# Mutating a minibinder against a PTS EIIA domain

The target is a PTS EIIA type-1 domain-containing protein from the Terrabacteria group. Its site combines a hydrophobic loop, the face of several strands and short helical stretches bearing acidic side chains.

Target sequence: MNFFERIRGTKKRKEAQESGIIYSPLKGTVIPLKEIPDPVFAEGILGFGCGIQPTSEMVYAPFDGAIVQVSDTKHAVGLRSADGTEVLIHVGMDTVEMNGNGFTTFVKTGDNVKKGEKLIEFSISEIEAAGYSSVTAVVVCSVSEAEKIKVLKADEIQTGEALLKVE

The 64-residue starting binder: MKLSEEEIEEIVEQFAKILEEEFGPNFVKKSFEPIRRRLAKILKSKDPEEAKKLFPEFFKKFYR

Backbone model:
């Protein structure tokens, strides 16, 4: 294998653009979808995936793609990858009620982002002091069936690890 | 037998308004169709009393 082939292979590996993989936007403990403390998420209405009980306070882009929407109250972001996979990341539960307090955004609706780019900074302590759960939902909105989404981790997850697979 | 199609459509429309308030109009415009289909499917499969029990805050937001 020659030098140019190694460079191209390394470049593709560094981009980490395996089709259908959603990389974790956060560090924390993976929570099964049905255990998210909000019935709209837990029933899969918004999509299929998992929750994360965060131990970090920065949301990173889970793949290369485009920002579909950053919520006005800065607690949620929707992204779409080039292959059409759409993910909603919703920080905490009922956190729209915080009116943006405890949240900072680094992107705008319509931006292009790369995997690992900063999206939302948040405060676990402010969310919990306001009386809300900090459990963060990571769900694929773009599929119609739960069977198409596999959760790849059951416990601890690091930012950037493979979290969900669309099959 | 359970929720009528008319009742389901009404719930779906109110849910779209809630999502617009929660996430913004561009999310609803671009992302709601798969969500709409899942919501309608779930509502067709559930007893009205079971749906109310599972989503009390959801139904509370629709009715004062």
């Amino acid at each position: 294998m020659n030098f140019f082939e190694r460079i191209r292979g390394t470049k593709k590996r560094k981009e980490a653009q395996e089709s259908g993989i959603i990389y974790s936007p956060l560090k924390g403990t993976v929570i099964p979808l049905k255990e998210i403390p909000d019935p709209v998420f837990a029933e899969g209405i918004l999509g299929f995936g998992c929750g994360i009980q965060p131990t970090s306070e920065m949301v990173y882009a889970p793949f290369d793609g485009a920002i579909v929407q950053v919520s006005d109250t800065k607690h949620a972001v929707g992204l779409r990858s080039a292959d059409g996979t759409e993910v909603l990341i919703h920080v905490g539960m009922d956190t729209v009620e915080m009116n943006g307090n405890g949240f900072t955004t680094f992107v705008k609706t319509g931006d292009n982002v790369k995997k690992g780019e900063k999206l939302i900074e948040f405060s676990i302590s402010e969310i919990e002091a306001a009386g809300y759960s900090s459990v963060t939902a990571v769900v694929v909105c773009s599929v119609s069936e739960a069977e198409k989404i596999k959760v790849l981790k059951a416990d601890e997850i690091q930012t950037g690890e493979a979290l969900l697979k669309v099959e | 037998m359970k929720l009528s199609e008319e009742e389901i459509e009404e719930i779906v429309e109110q849910f779209a308004k809630i999502l617009e308030e929660e996430f913004g109009p561009n999310f609803v415009k671009k992302s709601f169709e798969p969500i709409r289909r899942r919501l309608a499917k779930i509502l067709k499969s559930k007893d009205p009393e079971e749906a109310k029990k599972l989503f009390p805050e959801f139904f509370k937001k629709f009715y004062r």

Every structure and outcome here is a computed prediction, untested by experiment. Each round mutates the parent sequence, the best binder so far, and is compared with it.

## F23->L + N26->I + K30->R

Binder F23 rests against target L46, A76, L88 and H90, N26 hydrogen-bonds to target V68 and Q69, and K30 meets target V68 and R80. What happens when all three change?

Predicted affinity rises, and this becomes the parent sequence. L23 keeps the L88 contact, while I26 and R30 lie against V68, with the backbone bond to Q69 intact. Nonpolar contact from I26 may help, though no mutation is tested alone.

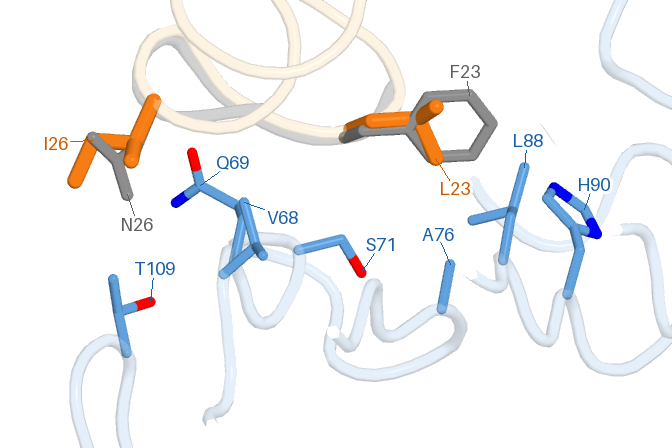
F23->L + N26->I near target V68, Q69 and L88, with old side chains gray, new ones orange and target residues blue. Dashes in these pictures mark polar contacts in a single prediction; only those that persist from model to model count as bonds in the text.

## I26->V + F27->I + R38->A + L54->V

Binder I26 and F27 hold target Q69 through their backbones, R38 hydrogen-bonds to two target loops, and L54 touches target P39. Can smaller side chains serve?

Predicted affinity falls sharply, and the binder cannot be placed reliably. Losing the arginine's bonds and the aromatic ring is a plausible cause.

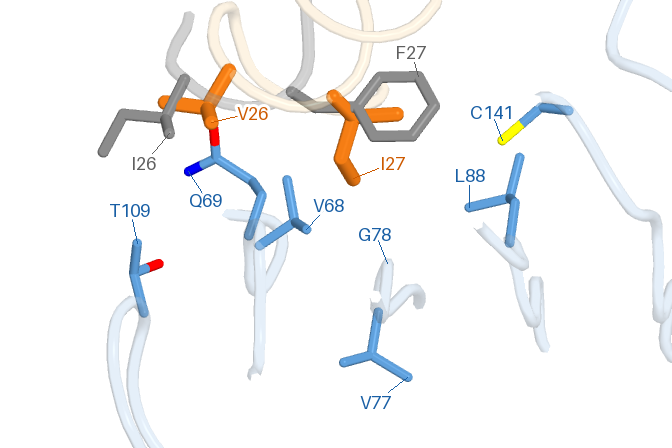
F27->I + I26->V beside target V68, Q69, L88 and C141.

## L19->F + S31->E

Binder L19 touches target L46, and S31 hydrogen-bonds to target E86. How do larger residues fare?

The pair is predicted to destabilize the complex greatly. F19 reaches target V40, I45 and L46, but binder F15 loses the latter two. E31 puts a negative charge beside E86, so repulsion probably replaces a hydrogen bond.

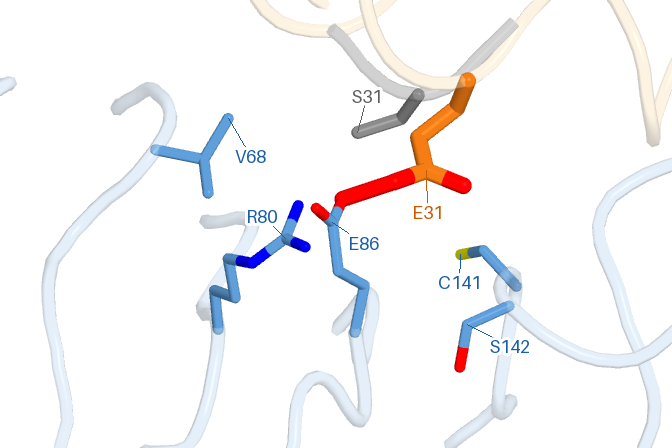
S31->E near target R80, E86 and C141.

## F27->T + I35->W + R38->V + K46->H

Binder F27 covers the target's strands, I35 and R38 engage target I45 and L46, and K46 pairs with target E43. What does replacing them do?

Predicted affinity drops steeply, leaving no trustworthy arrangement to inspect. Valine cannot supply arginine's side-chain hydrogen bonds, and tryptophan may crowd the loop.

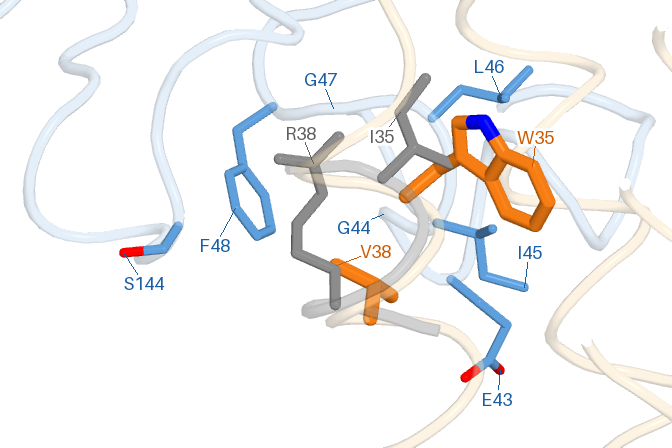
R38->V + I35->W, overlaid on the parent's pose, near target G44, I45 and L46.

## L39->F + K46->L + P48->L + L54->K

Binder L39 touches target I45, K46 forms a salt bridge with target E43, and L54 meets target P39. Binder P48 has no steady partner. Where does this combination lead?

It is predicted to stabilize the complex, and all four mutations carry forward. F39 stays on I45, while K54 takes over the E43 salt bridge and lies along that side chain. This may be a better position for the lysine, even though binder E22 loses its hydrogen bonds to target H75 and H90.

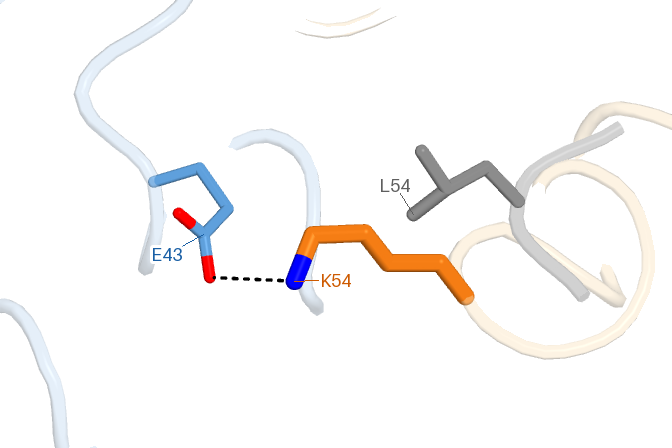
L54->K beside target E43, with the old binder overlaid on the new pose.

## F15->N + P34->D + I42->V + F55->H

Binder F15 and F55 cover target V40 and I45, I42 also meets I45, and P34 grazes target C141. Does a more polar face suit the site?

Predicted affinity falls far below the parent's. N15 has no lasting contact, H55 keeps only target P39, V42 shifts to target E43, and D34 brushes target S144. Uncovering the hydrophobic patch likely explains much of the loss.

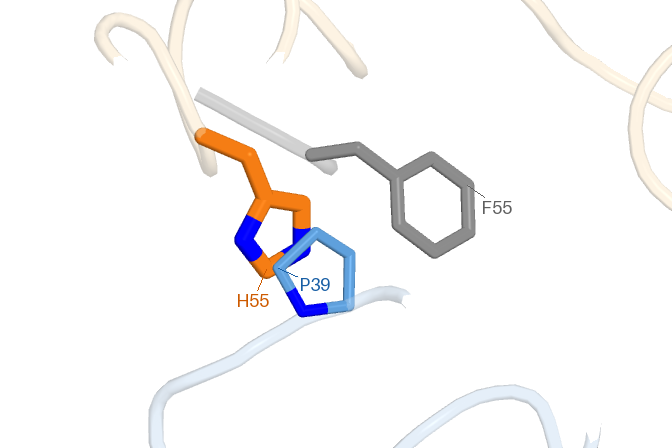
F55->H beside target P39, with the old binder overlaid on the new pose.

## E22->Y + R30->Y + K54->Y

Binder E22 touches target V96, while R30 and K54 form salt bridges with target E86 and E43. Can tyrosines stand in for these charges?

The result is a large fall in predicted affinity. Y22 and Y30 still touch target V96 and V68, but Y54 only skims target P39. Both salt bridges disappear, which probably contributes.

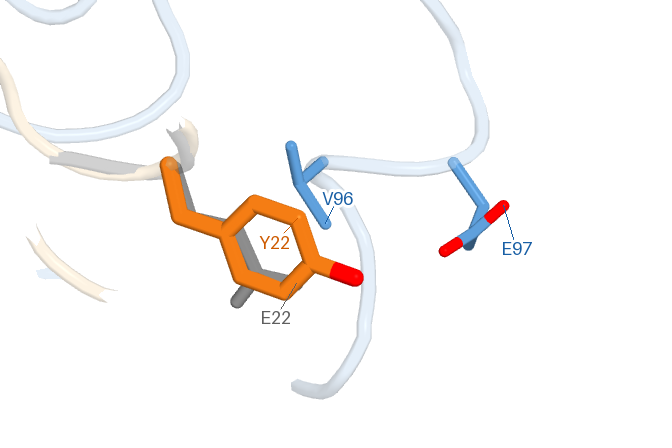
E22->Y next to target V96 and E97.

## K2->L + L23->F + I42->V + K61->R

Binder L23 sits loosely near target L88, I42 touches target I45, K61 grazes target E97, and K2 has no steady contact. What if phenylalanine returns alongside three other changes?

Predicted affinity falls. F23 regains its original contacts, but V42 scarcely reaches I45, and neither L2 nor R61 engages the target. Thinner coverage of I45 may outweigh anything the ring adds.

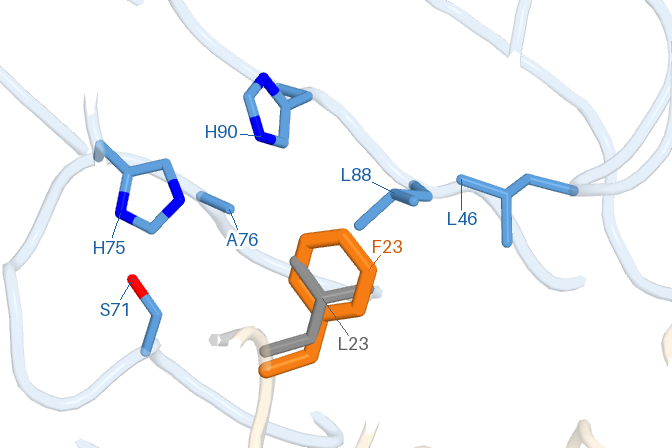
L23->F among target L46, A76, L88 and H90.

## E22->R + R38->A + E57->R

Binder E22 and E57 lie near the target's acidic E97 and D94, and R38 bonds to the backbone of target G44 and I45. How does redistributing arginine play out?

The set is predicted to destabilize the complex severely. R57 forms salt bridges with D94 and E97, and R22 touches target V96, but A38 merely rests on I45. The new charge pairs apparently cannot replace the backbone bonds.

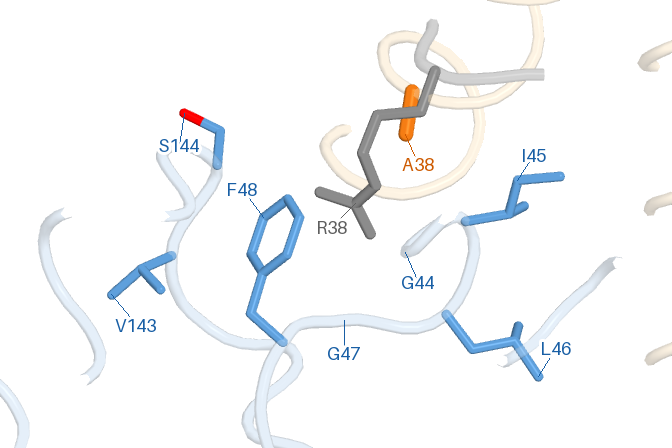
R38->A beside target G44, I45, F48 and V143.

## L19->I + F39->Y + E57->R + K61->R

Binder L19 and F39 contact target L46 and I45, while E57 and K61 sit near target D94. What do added arginines do with R38 in place?

Predicted affinity falls a long way. R57 pairs with target D38 and D94, and R61 with target E97. Y39 keeps I45, but I19 nearly loses L46. Exposed salt bridges may be worth less than snug hydrophobic packing.

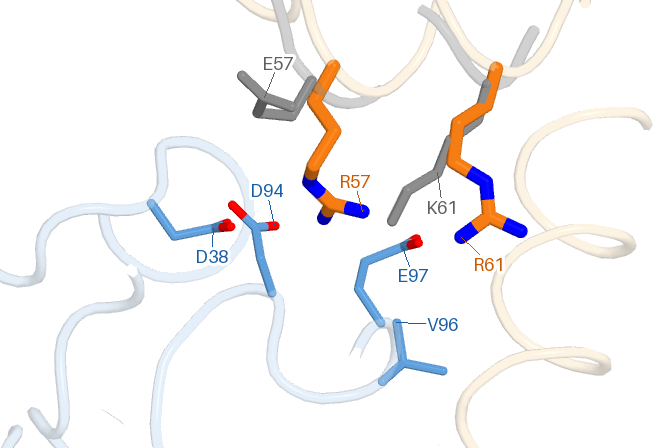
E57->R + K61->R near target D38, D94 and E97.

## G24->T + F27->Q + E57->K

Binder G24 grazes target Q69, F27 lies against target Q69, L88 and C141, and E57 neighbors target D94. How does the interface respond?

A steep fall in predicted affinity follows. K57 pairs with D94, but T24 and Q27 make only glancing contacts, and both backbone bonds to Q69 vanish. The ring probably helps seat this end of the binder's second helix.

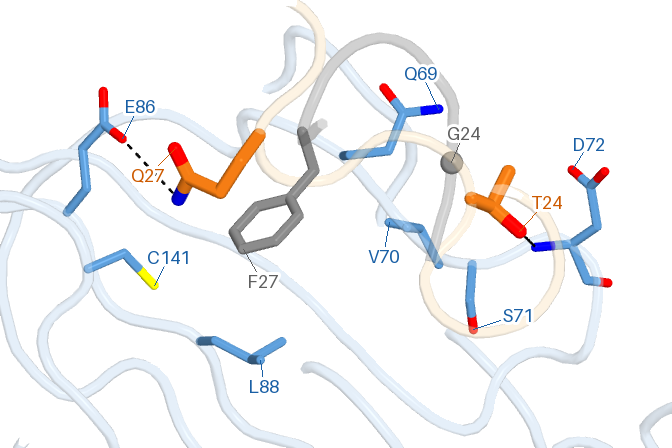
F27->Q + G24->T near target Q69, L88 and C141.

## F15->W + L23->S + P56->L

Binder F15 covers target V40 and I45, while L23 and P56 lightly brush the target's strands and P39, respectively. Is there room to vary them?

Predicted affinity plunges, and no dependable binding geometry emerges. Tryptophan may be too bulky, or serine too small and polar, but there are no contacts to settle it.

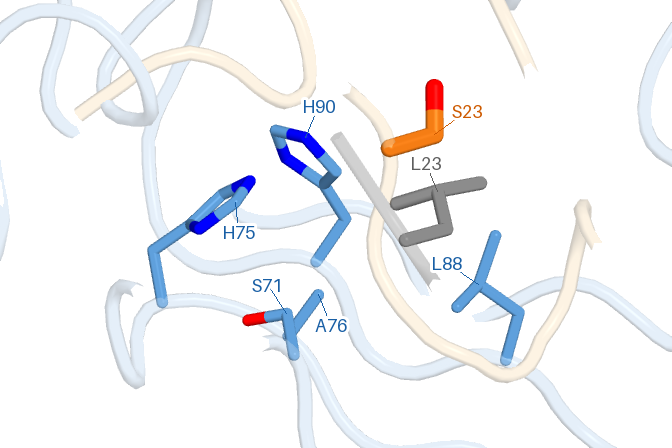
L23->S, overlaid on the parent's pose, near target A76, L88 and H90.

## R30->S + D47->S

Binder R30 touches target V68 and pairs with target E86, close to the positive target R80. Binder D47 has no steady partner. What do two serines bring?

Predicted affinity rises, and both join the parent sequence. S30 hydrogen-bonds to E86, alongside binder S31, while S47 makes no lasting contact. Serine plausibly satisfies the acid without repelling R80, although removing the charge at binder position 47 could also matter.

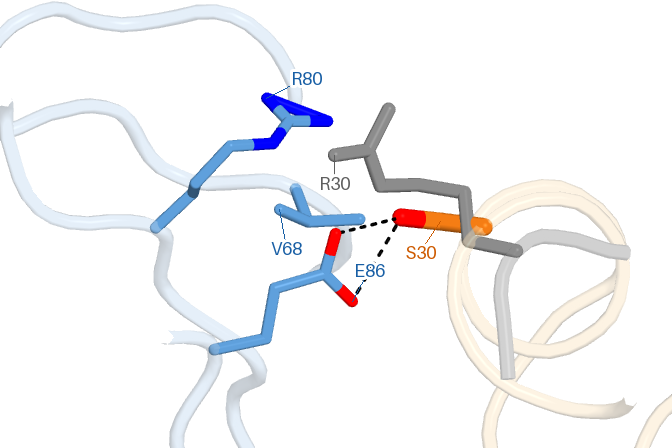
R30->S beside target V68, R80 and E86.

## E22->Q + L23->F + I26->D + F27->P

Binder E22 touches target V96, L23 skims the target's strands, and I26 and F27 bond to target Q69. What comes of rewriting this stretch?

The changes are predicted to destabilize the complex strongly. Q22 keeps V96 and F23 reaches target Q69, A76 and L88, but D26 disengages and P27 hardly meets Q69. Proline lacks both an aromatic ring and a backbone NH, which likely contributes.

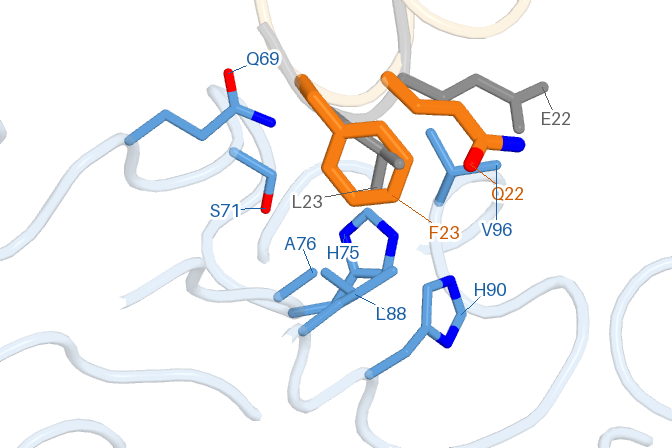
L23->F + E22->Q near target Q69, A76, L88 and V96.

## P25->S + P34->H + R38->G + I42->H

Binder P25 grazes target Q69, P34 brushes target C141 and V143, R38 bonds to target G44, I45 and V143, and I42 touches I45. Can other residues fill these roles?

Predicted affinity falls heavily. S25, H34 and H42 gain hydrogen bonds to target Q69, S142 and E43, respectively, but G38 holds nothing. Scattered bonds seem a poor substitute for one arginine linking two loops.

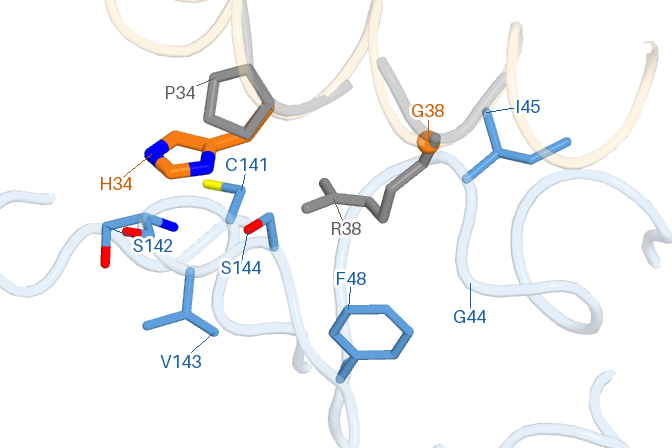
R38->G + P34->H near target G44, I45, S142 and V143.

## E22->I + G24->Y + I35->Y + R38->Y

Binder E22 and G24 lie by target V96 and Q69, while I35 and R38 engage the loop around target I45. How do an isoleucine and three tyrosines fit?

Predicted affinity drops sharply, and the binder's placement becomes uncertain. Crowding and the loss of the arginine's bonds are possible causes.

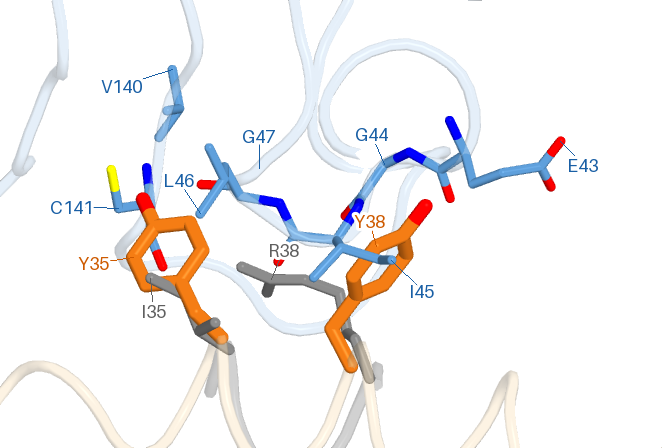
R38->Y + I35->Y, overlaid on the parent's pose, near target G44, I45 and L46.

## The resulting binder

The best design comes from round 13 and combines F23->L + N26->I + K30->S + L39->F + K46->L + D47->S + P48->L + L54->K. Its interface is modelled with confidence, and its predicted affinity is far above that of the start.

Final sequence: MKLSEEEIEEIVEQFAKILEEELGPIFVKSSFEPIRRRFAKILKSLSLEEAKKKFPEFFKKFYR

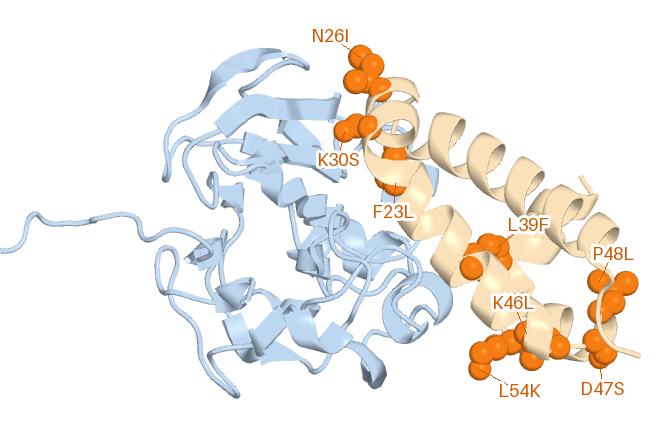
The final complex, with the target pale blue, the binder pale orange and side chains that differ from the start as orange spheres.

## What this target wants

The predictions favor hydrophobic coverage of target V40, I45 and L46, supplied by binder F15, L19, I35, F39, I42 and F55. They also favor arginine at binder position 38, donating hydrogen bonds to the target's loop backbone. On the strands, they favor nonpolar I26 and aromatic F27, whose backbones hold target Q69. Every round replacing R38 or F27 sharply lowers predicted affinity, though always alongside other mutations.

Around this core, the preferred design offers small neutral donors, S30 and S31, to target E86, and a positive K54 to target E43.

The predictions argue against an acid beside target E86, polar replacements for the central phenylalanines, and bulky aromatics at binder position 35. Extra salt bridges to target D94 or E97 never rescue a design that weakens the core contacts.